Reading a Minibinder Interface, Change by Change

The starting design is a 66-residue, three-helix minibinder set against an aminotransferase class I/II-fold pyridoxal phosphate-dependent enzyme from Streptococcus sobrinus.

Target sequence: FSKDAALAGLRVGYGIGNPELMAVIKAVKNSVNPYNVNSLSERLATAAVQDWAYYEDTCQKIMATRDWFSEELQALGFEVLPSSANFILTKSVVPTEGLFNYLESKKIYVRYFPKVERIKDYLRISIGSQEEMEKVVMVIQEVLG

Starting design: SNIAKRFNIKQLYHIIGVLYYIFVQLAEILEEEGDRASDETKQMFKQVDKDIDIFTAEYKRKIAQQ

The binder's second helix lays Tyr20, Phe23 and Val24 across a hydrophobic patch formed by target Leu81, Phe87, Leu89, Phe113, Val116 and Ile119. Binder Glu28 and Glu31 pair with target Arg111, and Asp49 and Asp53, on the third helix, with target Arg118. The first helix reaches target Glu42.

All structures and binding effects here are computed estimates, untested by experiment. Each candidate is compared with the parent sequence, the best design up to that point, and its changes are kept only if it improves on that parent.

Problem: Which direction does predicted binding move with R6F/V24M?

Solution: It stays about flat. Binder Arg6 gives up its salt bridge to target Glu42. Met24 keeps valine's contacts with target Phe87, Leu89 and Phe113 and adds Ile119, so this pocket seems to accept a longer hydrophobic chain.

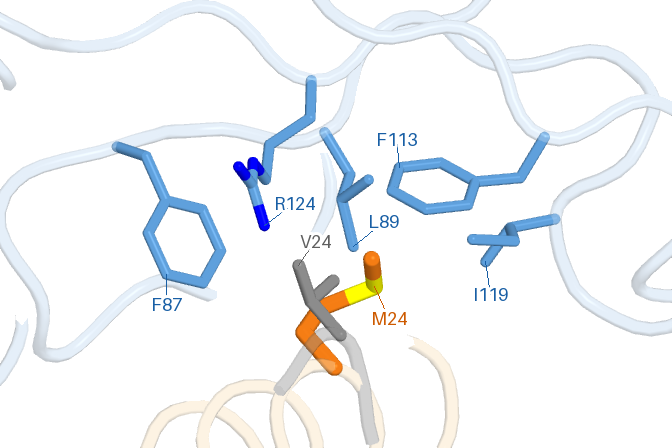
V24M, with the old side chain gray, the new one orange, and target Phe87, Leu89, Phe113 and Ile119 blue. Here and below, any dashes link polar atoms that lie close in one sampled model; the description keeps to bonds found in a majority of the models.

Problem: How does predicted affinity respond to H14F/I22L?

Solution: It rises, and this candidate becomes the parent sequence. Binder Phe14 loses histidine's side-chain hydrogen bonds but keeps the backbone bond to target Ser84, and adds target Tyr14 and Tyr55 to its neighbors Ala48 and Trp52. A nonpolar ring plausibly suits these aromatic surroundings. Binder Leu22 only grazes target Ile25 and Leu44, though it may contribute.

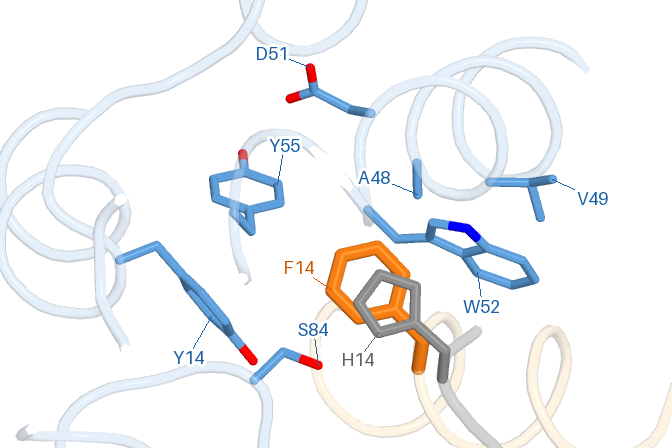
H14F among target Tyr14, Ala48, Trp52, Tyr55 and Ser84.

Problem: Is I16V/A27S/M44W predicted to bind more strongly than the parent sequence, or more weakly?

Solution: Neither; it is roughly equivalent. Binder Val16 still meets target Pro82, Ser27 touches target Phe113 as well as Val116, and Trp44 trades target Val28 for Leu40. The Arg6 salt bridge disappears without evident net cost.

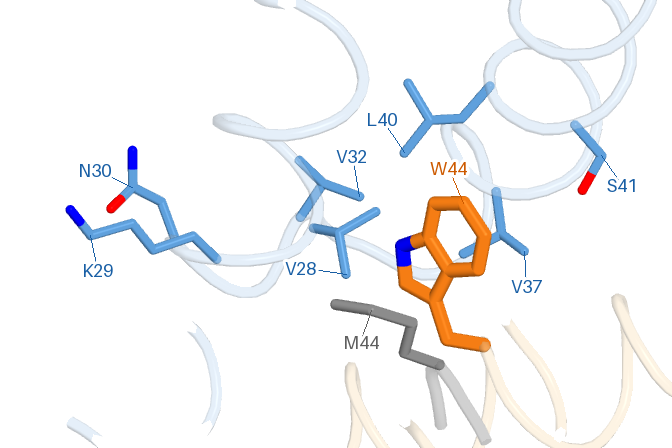
M44W near target Val28, Val37 and Leu40.

Problem: Is predicted binding preserved, improved or reduced following E40Q/F45Y?

Solution: Preserved. Binder Glu40 rests against target Val32, which Gln40 merely brushes, and either ring at position 45 only skims target Val116. These look like conservative changes at the rim.

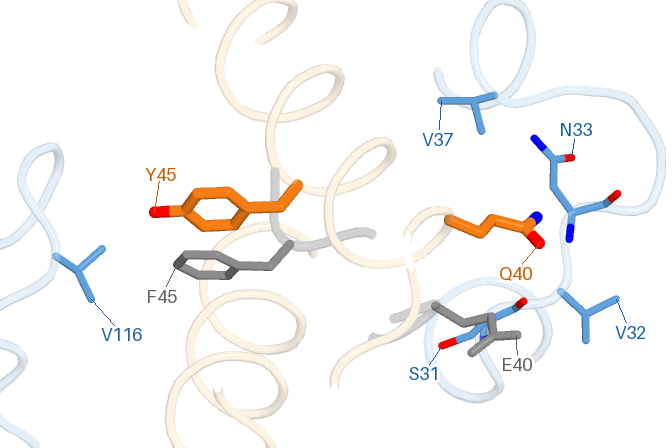
E40Q/F45Y with target Ser31, Val32, Asn33 and Val116.

Problem: Which way does V18D/Y21G move predicted binding?

Solution: Essentially nowhere. Binder Val18 loses its contact with target Leu44. Removing the Tyr21 ring sacrifices a hydrogen bond to the target Ala6 backbone and packing against Ala6, Leu10, Ala85 and Phe87. The contacts do not explain why this costs so little.

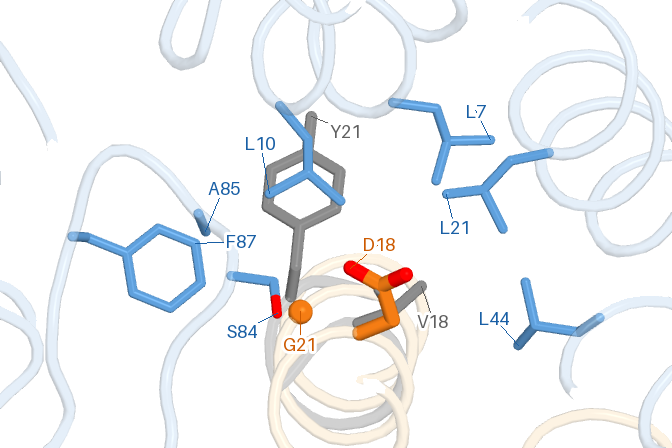
V18D/Y21G near target Leu10, Leu44, Ser84, Ala85 and Phe87.

Problem: What happens to predicted affinity with Y20D/Q43K/D49Q?

Solution: It falls sharply, and the binder can no longer be placed reliably. In the parent, Tyr20 lies against target Leu81, Leu89 and Arg118, Asp49 forms a salt bridge with that arginine, and Gln43 hardly reaches target Pro34. Putting a charge on the hydrophobic patch and losing the ion pair are both plausible causes.

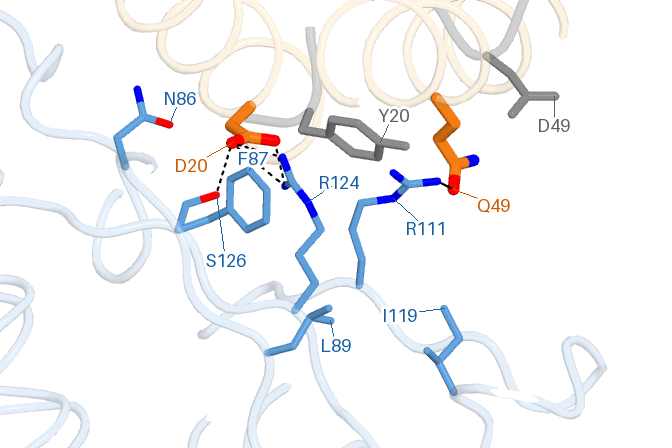
Y20D/D49Q with target Phe87, Leu89, Ile119 and Arg124.

Problem: Does Y13M/M44D make a stronger or a weaker predicted binder?

Solution: Neither. Binder Met13 takes over tyrosine's contact with target Pro82, while Asp44 leaves target Val28 and just brushes Ser31. Having accepted both tryptophan and aspartate, position 44 appears undemanding.

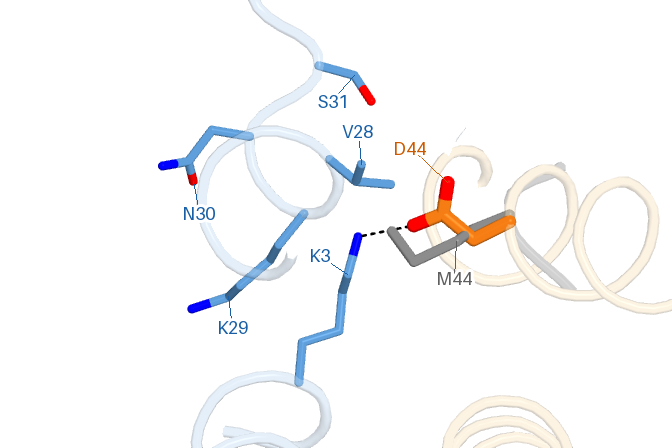
M44D near target Val28, Asn30 and Ser31.

Problem: Does L19I/F45I preserve, improve or reduce predicted binding?

Solution: It reduces it. Binder positions 19 and 45 lose their faint contacts with target Leu44 and Val116, respectively, and Phe14 loses target Tyr55. Beta-branched isoleucines may disturb the packing of the binder's own helices, but that is an inference.

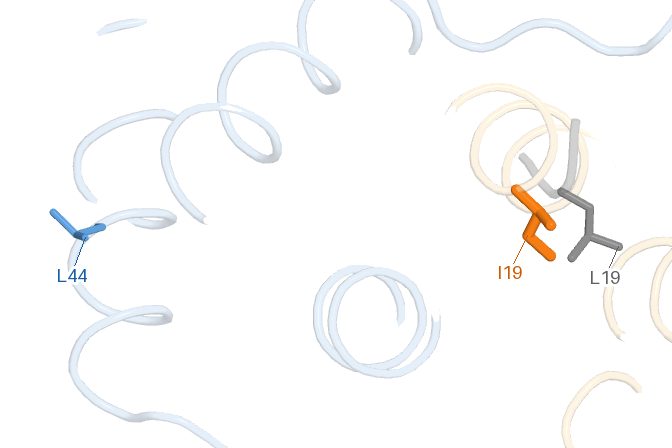
L19I beside target Leu44.

Problem: In which direction does E40L/F55E send predicted binding?

Solution: Steeply downward, with no dependable placement of the binder. In the parent, Glu40 touches target Val32 and Phe55 touches target Ala45. Since position 40 tolerates glutamine, replacing a hydrophobic ring with a charge at 55 is the likelier cause, though neither change is tested alone.

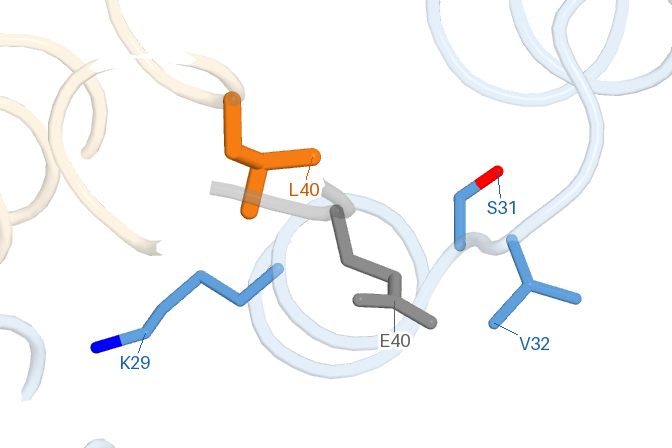
E40L, laid onto the parent's pose, near target Lys29, Ser31 and Val32.

Problem: How does R6L/I15V affect predicted affinity?

Solution: It holds steady. Binder Val15 keeps target Ala45 but no longer reaches Val49. Leu6 cannot pair with target Glu42, another sign that this salt bridge is dispensable.

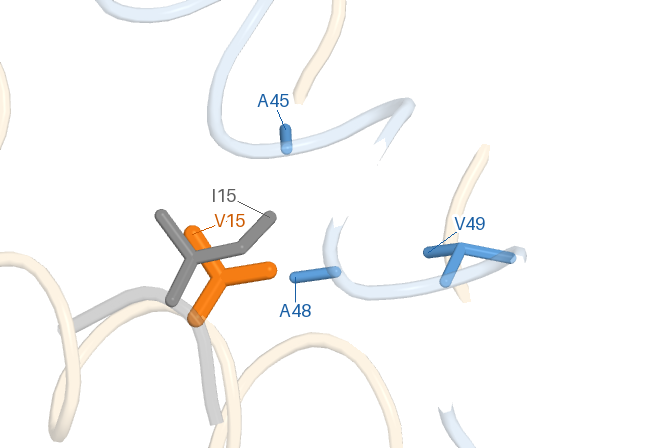
I15V facing target Ala45, Ala48 and Val49.

Problem: Is the I3Y/I16F candidate modeled as a stronger binder or a weaker one?

Solution: A much weaker one. Binder Tyr3 keeps target Glu42 and adds a hydrogen bond to Thr46, Phe16 still meets target Pro82, and the seemingly dispensable Arg6 salt bridge goes. These contacts do not explain the drop, although the larger rings may fit poorly.

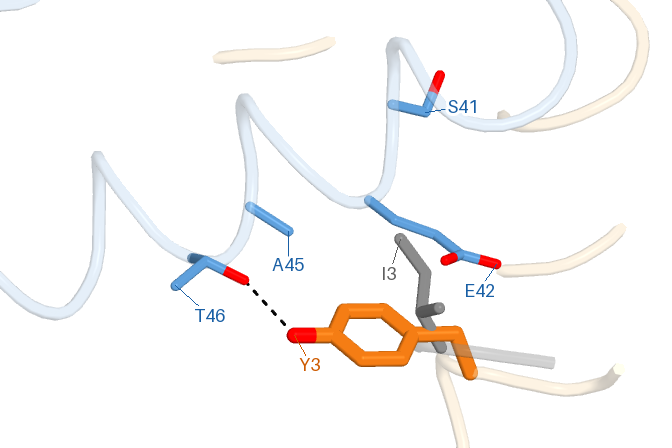
I3Y near target Glu42, Ala45 and Thr46.

Problem: Following E40R/D51Q, is predicted binding preserved, improved or reduced?

Solution: Improved, giving a new parent sequence. Binder position 40 loses target Val32, and position 51 its hydrogen bond to target Ser41. The binder also resettles, releasing the contacts of Ile3, Arg6 and Phe7 with target Glu42 and Ala45. Neither new side chain holds the target, so any benefit is probably indirect, perhaps through the new placement.

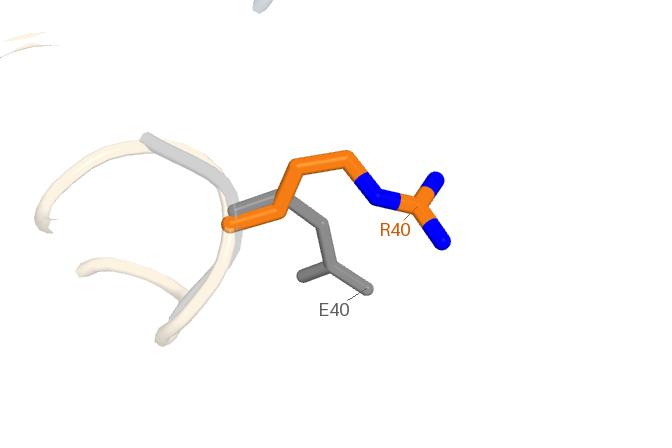
E40R, with the old binder laid onto the new pose and no target residue close enough to draw.

Problem: Which direction does predicted binding take with L22V/V24K?

Solution: Far downward, with the binder displaced. Binder Val22 loses leucine's contacts with target Ile25 and Val28. Lys24 loses target Leu89 and brings a positive charge close to target Arg124. A pocket that accepts valine and methionine plausibly resists lysine, though Val22 may share the blame.

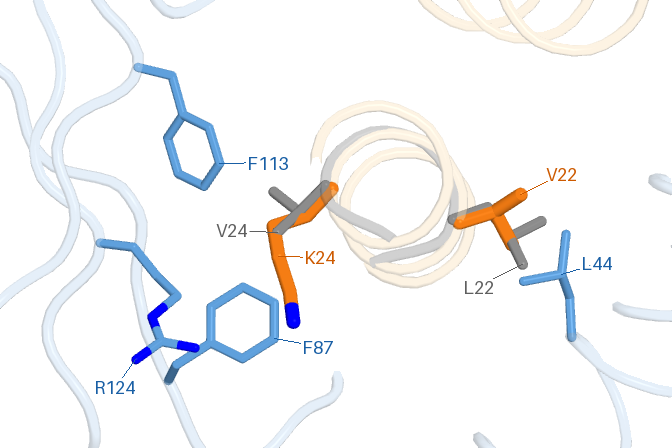
L22V/V24K with target Leu44, Phe87, Phe113 and Arg124, the old binder laid onto the new pose.

Problem: What becomes of predicted affinity after L26Y/I29R/I52F?

Solution: It drops heavily. Binder positions 26 and 29 lose target Val28 and Val32. Phe52 still touches target Arg118, but the binder moves, and that arginine loses Tyr20, the Asp49 backbone hydrogen bond and the Asp53 salt bridge. The bulkier ring may crowd this cluster.

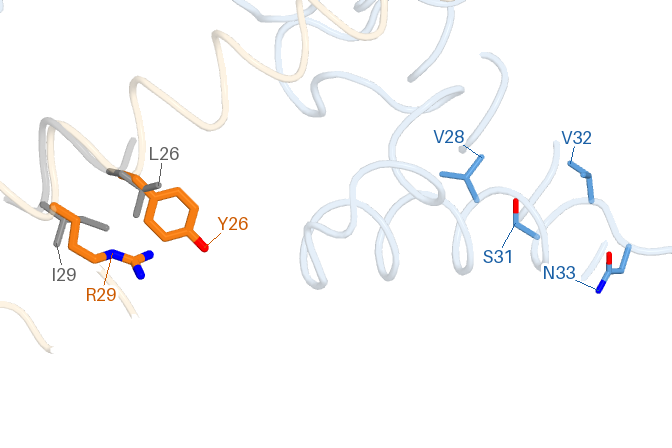
L26Y/I29R near target Val28, Ser31, Val32 and Asn33.

Problem: Which better describes S1R/V48M/D49Q, a stronger predicted binder or a weaker one?

Solution: A far weaker one. Binder position 1 stays clear of the target, and Met48 reaches target Val32 as the binder repositions. Gln49 hydrogen-bonds to target Arg118 but cannot form aspartate's salt bridge. Both candidates carrying D49Q fare badly, suggesting that the charge matters, although each includes other changes.

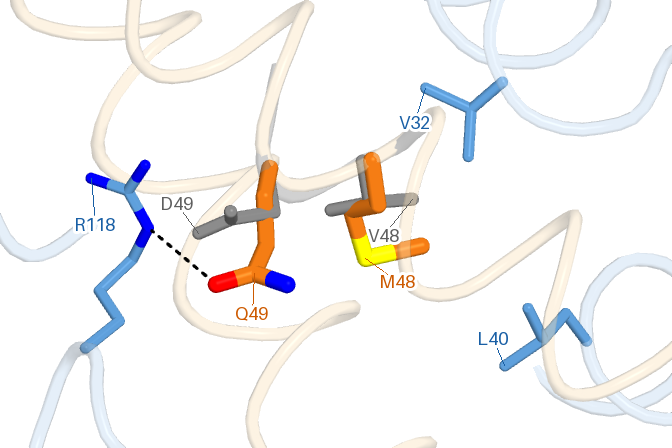
V48M/D49Q with target Val32, Leu40 and Arg118, the old binder laid onto the new pose.

Problem: Is modeled binding preserved, improved or reduced by V48I/I52L?

Solution: Reduced. Binder Ile48 loses valine's slight contact with target Val24, while Leu52 stays against target Arg118 in an altered placement. The contacts say little, but side-chain shape may matter in this stretch of the third helix.

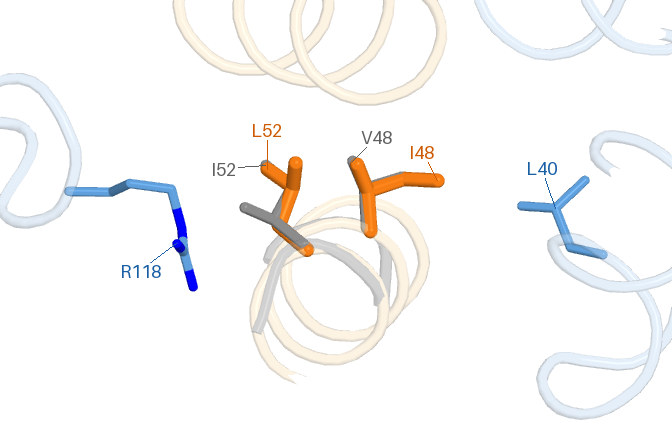
V48I/I52L near target Leu40 and Arg118, the old binder laid onto the new pose.

Problem: Where does E31I/R40E/Q47R take predicted binding?

Solution: Upward, and this candidate becomes the parent sequence. The binder adjusts its seat, and Ile31 exchanges glutamate's salt bridge with target Arg111 for contact with target Phe113, plausibly extending the hydrophobic interface. Positions 40 and 47 have no lasting target contact before or after, but indirect contributions remain possible. Evidently the earlier gain does not need Arg40 to be retained.

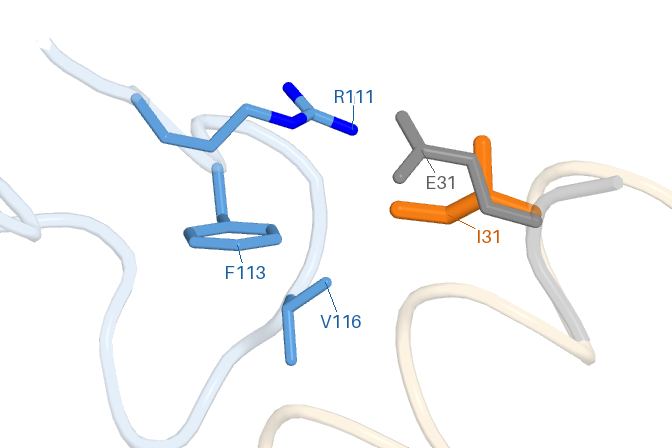
E31I beside target Arg111, Phe113 and Val116.

Problem: How does predicted affinity change with Y13K/Q25E/Q51D?

Solution: It falls. Binder Lys13 keeps target Pro82, Glu25 gains a salt bridge to target Arg11, and Asp51, like glutamine, stays off the target as the binder moves. Lysine may suit proline less well than tyrosine or methionine, or restoring Asp51 may undo an earlier benefit. The new ion pair does not secure a gain.

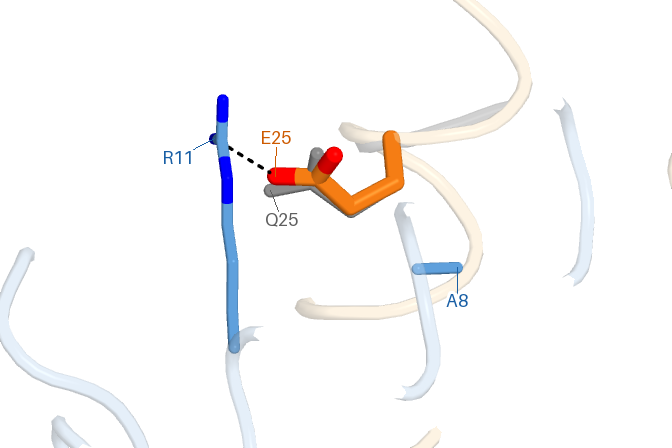
Q25E near target Ala8 and Arg11, the old binder laid onto the new pose.

The best design overall carries H14F/I22L/E31I/Q47R/D51Q, with position 40 back at its original glutamate. Its predicted binding is far better than the starting design's, and its interface is modeled with confidence.

Final design: SNIAKRFNIKQLYFIIGVLYYLFVQLAEILIEEGDRASDETKQMFKRVDKQIDIFTAEYKRKIAQQ

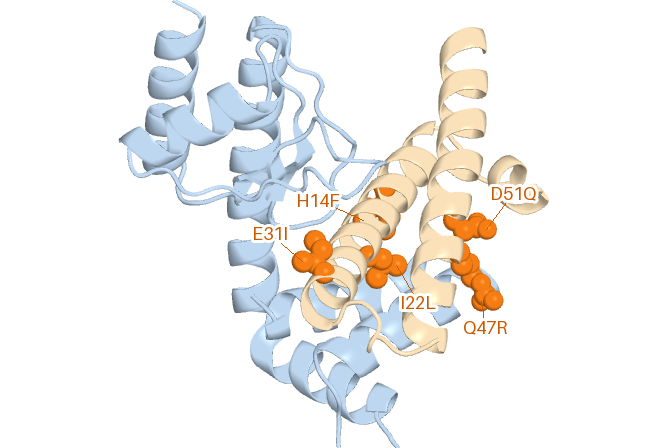
The final complex, with the target pale blue, the binder pale orange, and side chains that differ from the start as orange spheres.

What does this target want? Allowing that the changes always come in groups, the predictions favor a hydrophobic face on the binder's second helix: Tyr20 against target Leu81 and Leu89, Phe23 against target Val116 and Ile119, valine or methionine at 24 against target Phe87 and Leu89, and Ile31 against target Phe113. They also favor phenylalanine at 14, which in the final placement lies by target Val12 and Ser84, and a nonpolar surface at 13 and 16 over target Pro82.

Around that face, the favored designs answer the target's arginines with acids: binder Glu28 for Arg111, and Asp49 and Asp53 for Arg118, with Ile52 alongside. Binder positions 6 and 44 appear permissive, and even Tyr21 can go. The predictions argue against charges at 20, 24 or 55, neutralizing Asp49, large rings at 3 and 16 together, and reshaping positions 48 and 52. Nor do they reliably reward an extra hydrogen bond or salt bridge at the edge of the interface.